Single substitutions in a minibinder against a Streptomyces peptidoglycan-binding protein

The binder covered a surface of the target, a peptidoglycan-binding protein from an unclassified Streptomyces, where helices and adjoining loops placed leucine and tyrosine side chains beside a stretch rich in arginine and lysine. All structures and outcomes described here were computed by a predictive model, and binding was never measured.

Target sequence: MNTGSADRNTIGLGSTGPEVEDLQQRLGQLYLYLGSADGIFTRDVQVALSRFQKARNIPEELGTYGPMTRGALVAETDSSDRDSYAQAAPRGRNR

Starting binder sequence: SLAERLLRELKRAVEELEEKGDGIDVEEVRRIFELAVLLAKIAIKNGDKKLLREVVDEFHEFLDIVKKQNPKLSEDIFEDFIRRLREIRREQ

Structure prediction before any mutation:
């Protein structure tokens, strides 16, 4: 078993975690991802990411969140912007 | 409904642009862009996430067609679309 480095360093279809949630929120700010920012890298996230990469002519593997893609996406978006169409997982707010 | 008719019109226009192949007409590109923005506006104002997703899906098919012949124009159209949608949200 790896010490976990390979799985944690690769962000793509099937990945989970807070970096995926951040990615979803940023893609939502660009109207590319319209689902929930739930930290699960689904096919919908993959399509949205591929569209960003194509629209910006990023020379990285489509659908994989590589360093050039990350740099470009972060440059166009805010980490705390809450006006995106991506939304957090259900909060259970109205008891 | 009006939104359904406009969406069908958008899909037809994108299909026709693709069928022409080379020689993309700037006036057709402009018309498709404005139709996509109109539909996105309807979707955003109505909170219609399904319609917005369909418009965005078709818009990106349109961008793929433009990119094959003019990557710079495709990039500019994408940037303009995002700017227009942000403006629509601020007007709510």
């Amino acid at each position: 078993m790896n010490t976990g480095s390979a799985d944690r360093n690769t962000i793509g279809l099937g990945s989970t975690g807070p970096e995926v949630e951040d990615l979803q929120q940023r893609l939502g700010q660009l109207y590319l991802y319209l689902g929930s920012a739930d930290g699960i890298f689904t096919r919908d996230v993959q399509v949205a990411l591929s569209r960003f990469q194509k629209a910006r002519n990023i020379p990285e593997e489509l659908g994989t969140y590589g360093p050039m893609t990350r740099g470009a996406l972060v440059a166009e978006t805010d980490s705390s912007d809450r006006d995106s169409y991506a939304q957090a997982a259900p909060r259970g707010r109205n008891r | 409904s009006l939104a359904e008719r406009l969406l069908r019109e958008l899909k037809r226009a994108v299909e026709e642009l693709e069928e022409k192949g080379d020689g993309i007409d700037v006036e057709e590109v402009r018309r498709i862009f404005e139709l996509a923005v109109l539909l996105a506006k309807i979707a955003i104002k109505n909170g219609d996430k399904k319609l917005l997703r369909e418009v965005v899906d078709e818009f990106h098919e349109f961008l793929d067609i433009v990119k094959k012949q003019n990557p710079k124009l495709s990039e500019d159209i994408f940037e303009d679309f995002i700017r227009r949608l942000r403006e629509i949200r601020r007007e709510q």

The 92-residue binder met the target with its third and fourth helices. From the third, Arg53, Asp57 and Asp64 formed salt bridges with target Asp44, Arg51 and Lys54, respectively, while Lys67 hydrogen-bonded to target Asn57 and the Lys54 backbone. From the fourth, Phe78, Ile82 and Leu85 lay across the patch around target Leu30, Tyr31 and Leu32. Each variant carried one substitution and was compared with the reference, the best design up to that point, which was initially the starting binder.

Changing Ile82 to Trp, in the binder's fourth helix, was predicted to be very harmful. The isoleucine had rested against target Leu30 and Tyr31, whereas the variant could not be placed reliably on the target. An indole ring was probably too large for the space that the compact aliphatic side chain had filled.

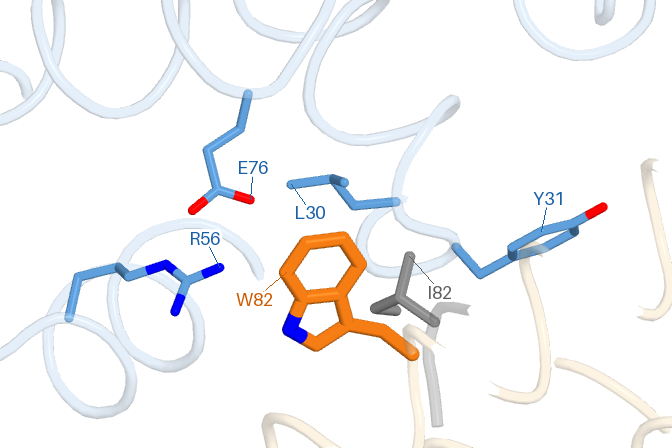
Binder Ile82 to Trp is shown with target Leu30, Tyr31, Arg56 and Glu76, with the old side chain in gray, the new one in orange and target residues in blue. In every panel, a dashed line is a polar contact in that particular model; only those that persist from model to model count as bonds in the text.

Glu79 to Leu, one turn earlier in that helix, underperformed badly in silico. The glutamate had only grazed target Arg56, and with leucine the model found no dependable binding arrangement. A nonpolar side chain offers a guanidinium group neither countercharge nor hydrogen bonds, which may have contributed to the loss.

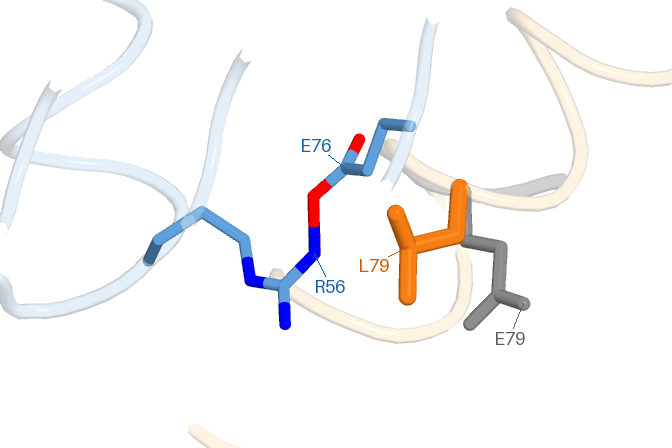
Binder Glu79 to Leu is shown near target Arg56 and Glu76.

In the third helix, His60 to Glu was predicted to impair binding severely. The histidine had lain against target Arg51, and the variant's position on the target became uncertain. Although glutamate might seem a natural partner for arginine, binder Asp57 already paired with Arg51, and a flat ring may have been more useful here than another acid.

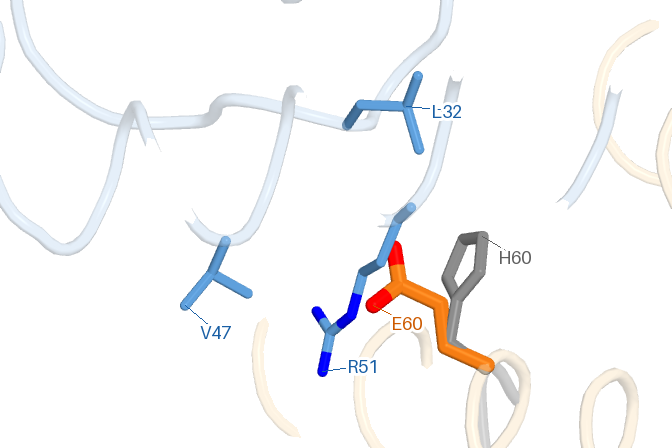
Binder His60 to Glu is shown with target Leu32, Val47 and Arg51, with the variant superimposed on the earlier design's pose.

The substitution of Ile44 to Thr, in the binder's second helix, was inferior by the score. Neither residue touched the target consistently, so the contacts did not explain the result. An indirect effect on the binder's own fold was possible.

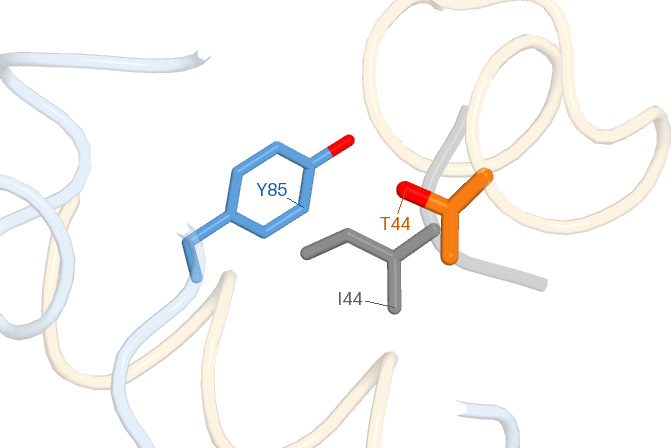
Binder Ile44 to Thr is shown with target Tyr85.

Glu75 to Thr, in the fourth helix, was predicted to diminish binding. Glutamate had brushed target Ala55, Arg56 and Asn57, but threonine kept only a marginal contact with Ala55. Its hydroxyl found no steady partner on the target, and a new hydrogen bond elsewhere, from binder Arg89 to target Tyr31, evidently did not compensate.

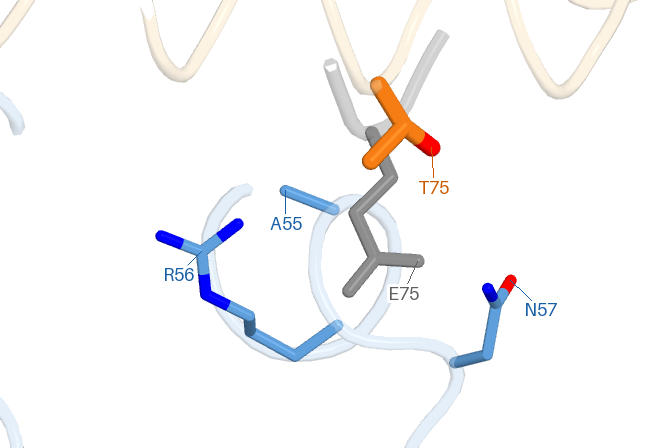
Binder Glu75 to Thr is shown beside target Ala55, Arg56 and Asn57.

At the same position, Glu75 to Ser outperformed the reference in silico. In place of the glutamate's glancing contacts, serine hydrogen-bonded to target Arg56 and to the backbone of Ala55. Since threonine also has a hydroxyl, the difference probably lay in its extra methyl group, which could have hindered so close an approach. The Ser75 variant became the reference.

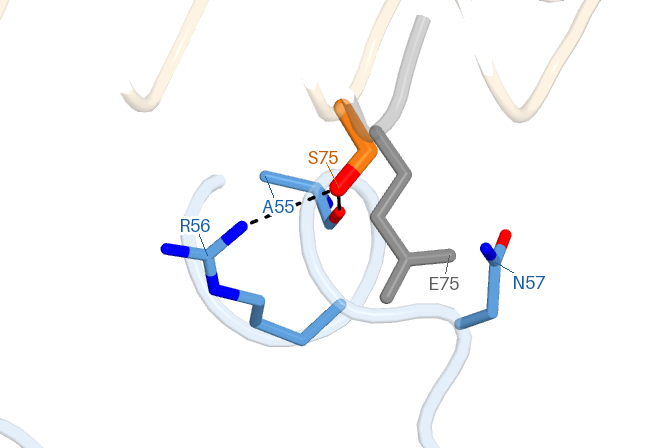
Binder Glu75 to Ser is shown beside target Ala55, Arg56 and Asn57.

His60 to Tyr was far inferior to this new reference by the score. Histidine now contacted both target Leu32 and Arg51, and tyrosine did too, but binder Ser75 lost its hydrogen bond to the Ala55 backbone. The longer ring may have disturbed the seating of the helices. Together with the glutamate variant, this suggested that the site suited a small ring in particular.

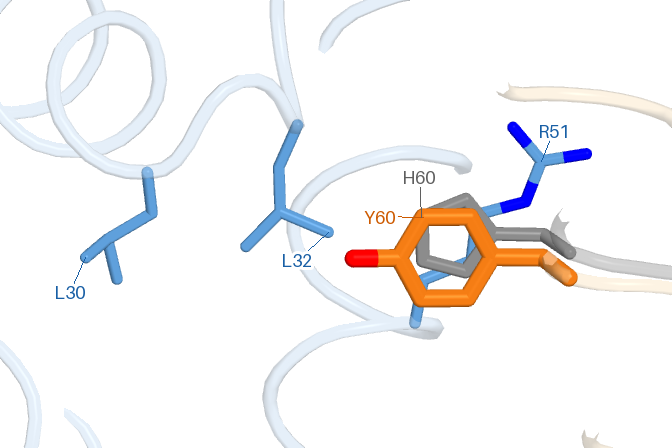
Binder His60 to Tyr is shown with target Leu30, Leu32 and Arg51.

Replacing Val56 of the third helix, as Val56 to Phe, was predicted to be strongly harmful. Valine had made only light contact with target Tyr31, Leu34 and Arg51, whereas phenylalanine pressed against Tyr31 and Leu32. The added nonpolar contact did not account for the decline, although the ring may have crowded an already close fit.

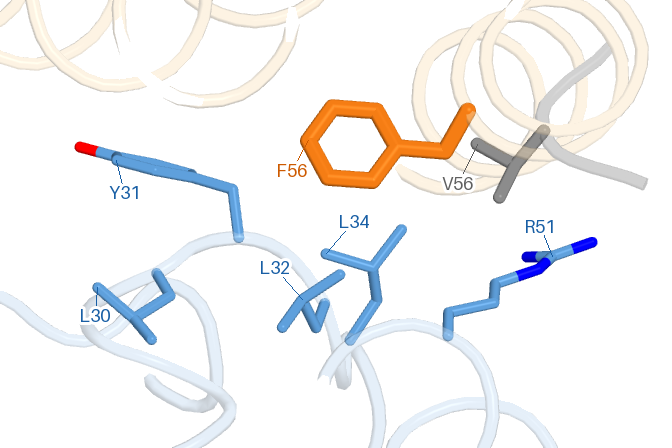
Binder Val56 to Phe is shown among target Leu30, Tyr31, Leu32, Leu34 and Arg51.

Near the end of the fourth helix, Arg89 to Ile was predicted to diminish binding sharply. In the reference the arginine lay against target Tyr31; with isoleucine, no reliable complex emerged. A short, branched hydrocarbon could supply neither the reach nor the positive charge with which arginine can engage an aromatic ring.

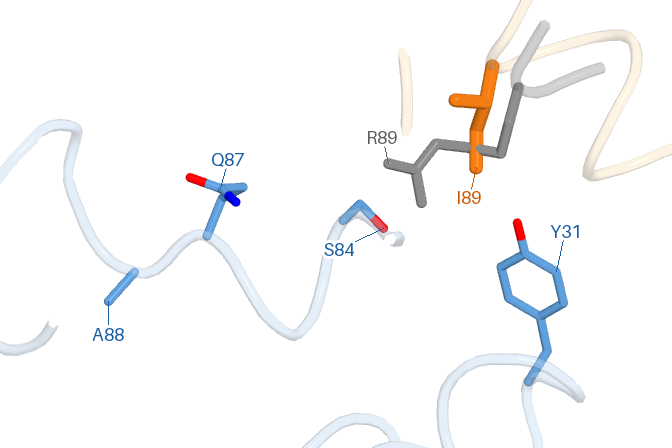
Binder Arg89 to Ile is shown with target Tyr31, Ser84, Gln87 and Ala88.

Leu52 to Asn, in the third helix, also underperformed by a wide margin in silico. Leucine had made a hydrophobic contact with target Leu34, and the model could not settle on a placement for the variant. A polar amide was presumably a poor partner for that nonpolar side chain.

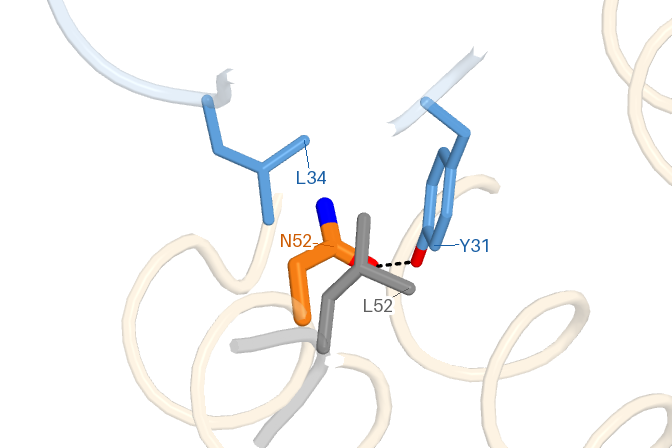
Binder Leu52 to Asn is shown near target Tyr31 and Leu34.

For Arg89 to Leu, the prediction was a large impairment of binding. The arginine's contact with target Tyr31 again gave way to an uncertain complex. Leucine suits a helix better than isoleucine does, so the shared outcome pointed toward lost length or charge as the cause.

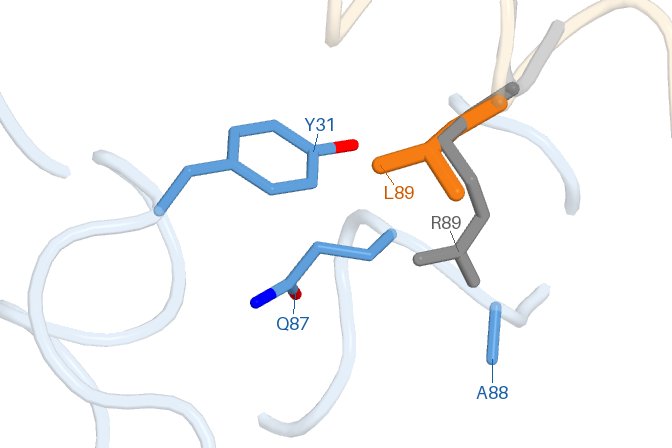
Binder Arg89 to Leu is shown with target Tyr31, Gln87 and Ala88, with the variant superimposed on the earlier design's pose.

By the score, Leu52 to Val was much inferior to the reference. Valine preserved the nonpolar character but only skimmed target Tyr31 and Leu34, where leucine had sat firmly against Leu34. The position therefore appeared to need sufficient length as well as hydrophobicity.

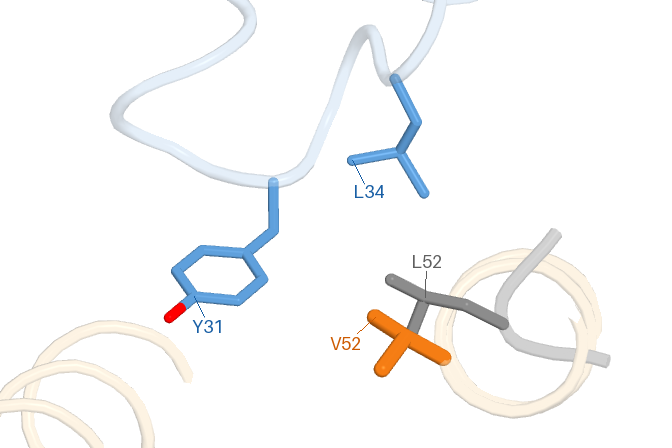
Binder Leu52 to Val is shown near target Tyr31 and Leu34.

Phe78 to Trp, in the fourth helix, was predicted to impair binding greatly. Both rings lay against target Leu32, Ala55 and Arg56, but with tryptophan, binder Ser75 lost its hydrogen bonds to Arg56 and the Ala55 backbone. The larger ring probably held the neighboring turn of helix too far from the target for serine to reach.

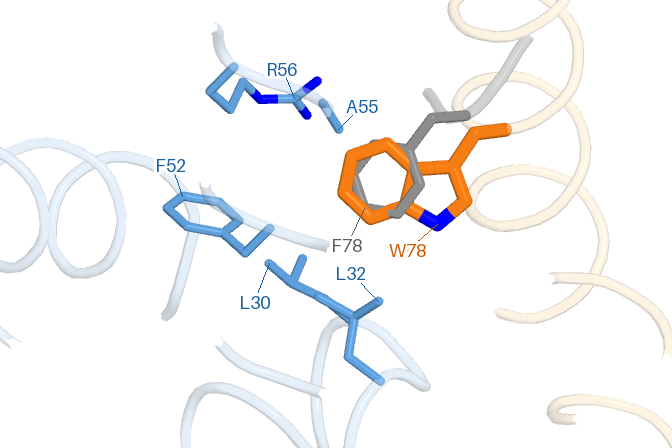
Binder Phe78 to Trp is shown among target Leu30, Leu32, Phe52, Ala55 and Arg56.

Arg89 to Lys was predicted to be harmless, performing about as well as the reference. Lysine touched target Tyr31 more lightly than arginine had, yet avoided the losses seen with isoleucine and leucine. A long, positively charged side chain thus seemed to matter more than tight contact with the ring. Arg89 was retained.

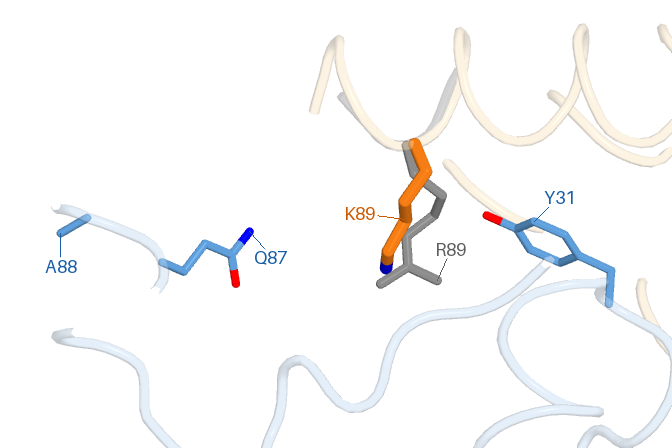
Binder Arg89 to Lys is shown with target Tyr31, Gln87 and Ala88.

In the third helix, Asp57 to Trp underperformed severely in silico. The salt bridge to target Arg51 was gone, the tryptophan merely brushed target Asp44, and the binder moved. Binder Val56 gained contact with target Tyr31 and Leu34, and His60 hydrogen-bonded to the Tyr31 backbone. However, binder Asp64 lost its salt bridge to target Lys54, and Lys67 its hydrogen bonds to Asn57 and the Lys54 backbone, suggesting that the aspartate had helped to align the whole helix.

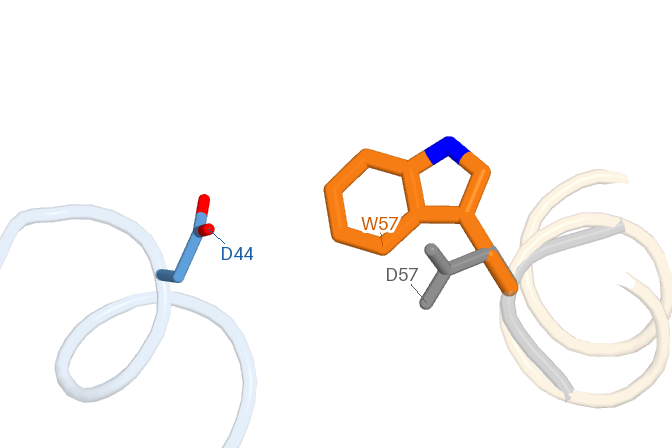
Binder Asp57 to Trp is shown with target Asp44, with the old binder superimposed on the new pose.

The substitution of Glu79 to Ser was predicted to boost binding. Serine formed a hydrogen bond to target Arg56, which the glutamate had scarcely reached. Considered alongside the leucine variant, this suggested that a short polar group, well placed, was worth more here than either a loosely positioned charge or nonpolar bulk. This variant, carrying both Ser75 and Ser79, became the reference.

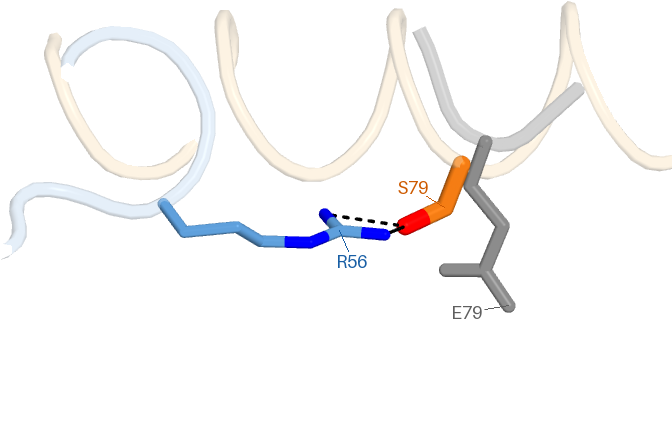
Binder Glu79 to Ser is shown beside target Arg56.

Val56 to Trp was predicted to be highly harmful. Where valine had lightly touched target Tyr31, Leu34 and Arg51, tryptophan lay against Tyr31 and Leu32 and hydrogen-bonded to the Tyr31 backbone. The binder shifted, however, and its His60, Lys67 and Ile82 lost close contact with target Leu32, Lys54 and Tyr31, respectively. As with phenylalanine, the site seemed to lack room for an aromatic ring.

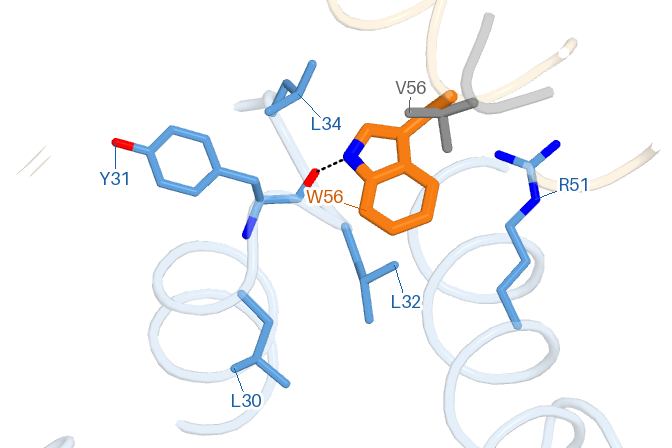
Binder Val56 to Trp is shown among target Leu30, Tyr31, Leu32, Leu34 and Arg51.

The best design overall combined Glu75 to Ser with Glu79 to Ser. It was far superior to the starting binder by the score, and its interface was modelled with confidence.

Final binder sequence: SLAERLLRELKRAVEELEEKGDGIDVEEVRRIFELAVLLAKIAIKNGDKKLLREVVDEFHEFLDIVKKQNPKLSSDIFSDFIRRLREIRREQ

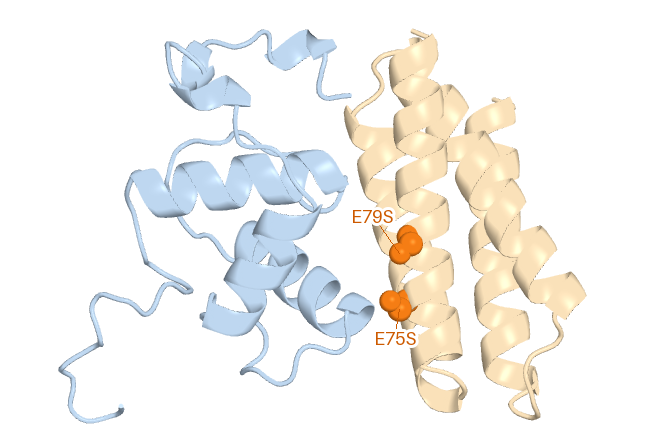
The whole final complex is shown with the target in pale blue, the binder in pale orange and the side chains that differ from the start as orange spheres.

The predictions favored a binder that covered the target's nonpolar patch with closely sized side chains: leucine at binder position 52 for target Leu34, a small valine at 56, histidine at 60 for Leu32 and Arg51, phenylalanine at 78 for Leu32, Ala55 and Arg56, and isoleucine at 82 for Leu30 and Tyr31. Around these, they favored aspartate at 57 opposite target Arg51, serines at 75 and 79 for hydrogen bonds to Arg56 and, from 75, the Ala55 backbone, and arginine or lysine at 89 beside Tyr31. Binder Asp64, Lys67, Leu85 and Arg86 also contributed contacts but were not varied. The changes to avoid, by these predictions, were larger aromatic rings at 56, 57, 60, 78 or 82, an acid at 60, shorter or polar residues at 52, threonine at 44 or 75, and aliphatic residues at 79 or 89.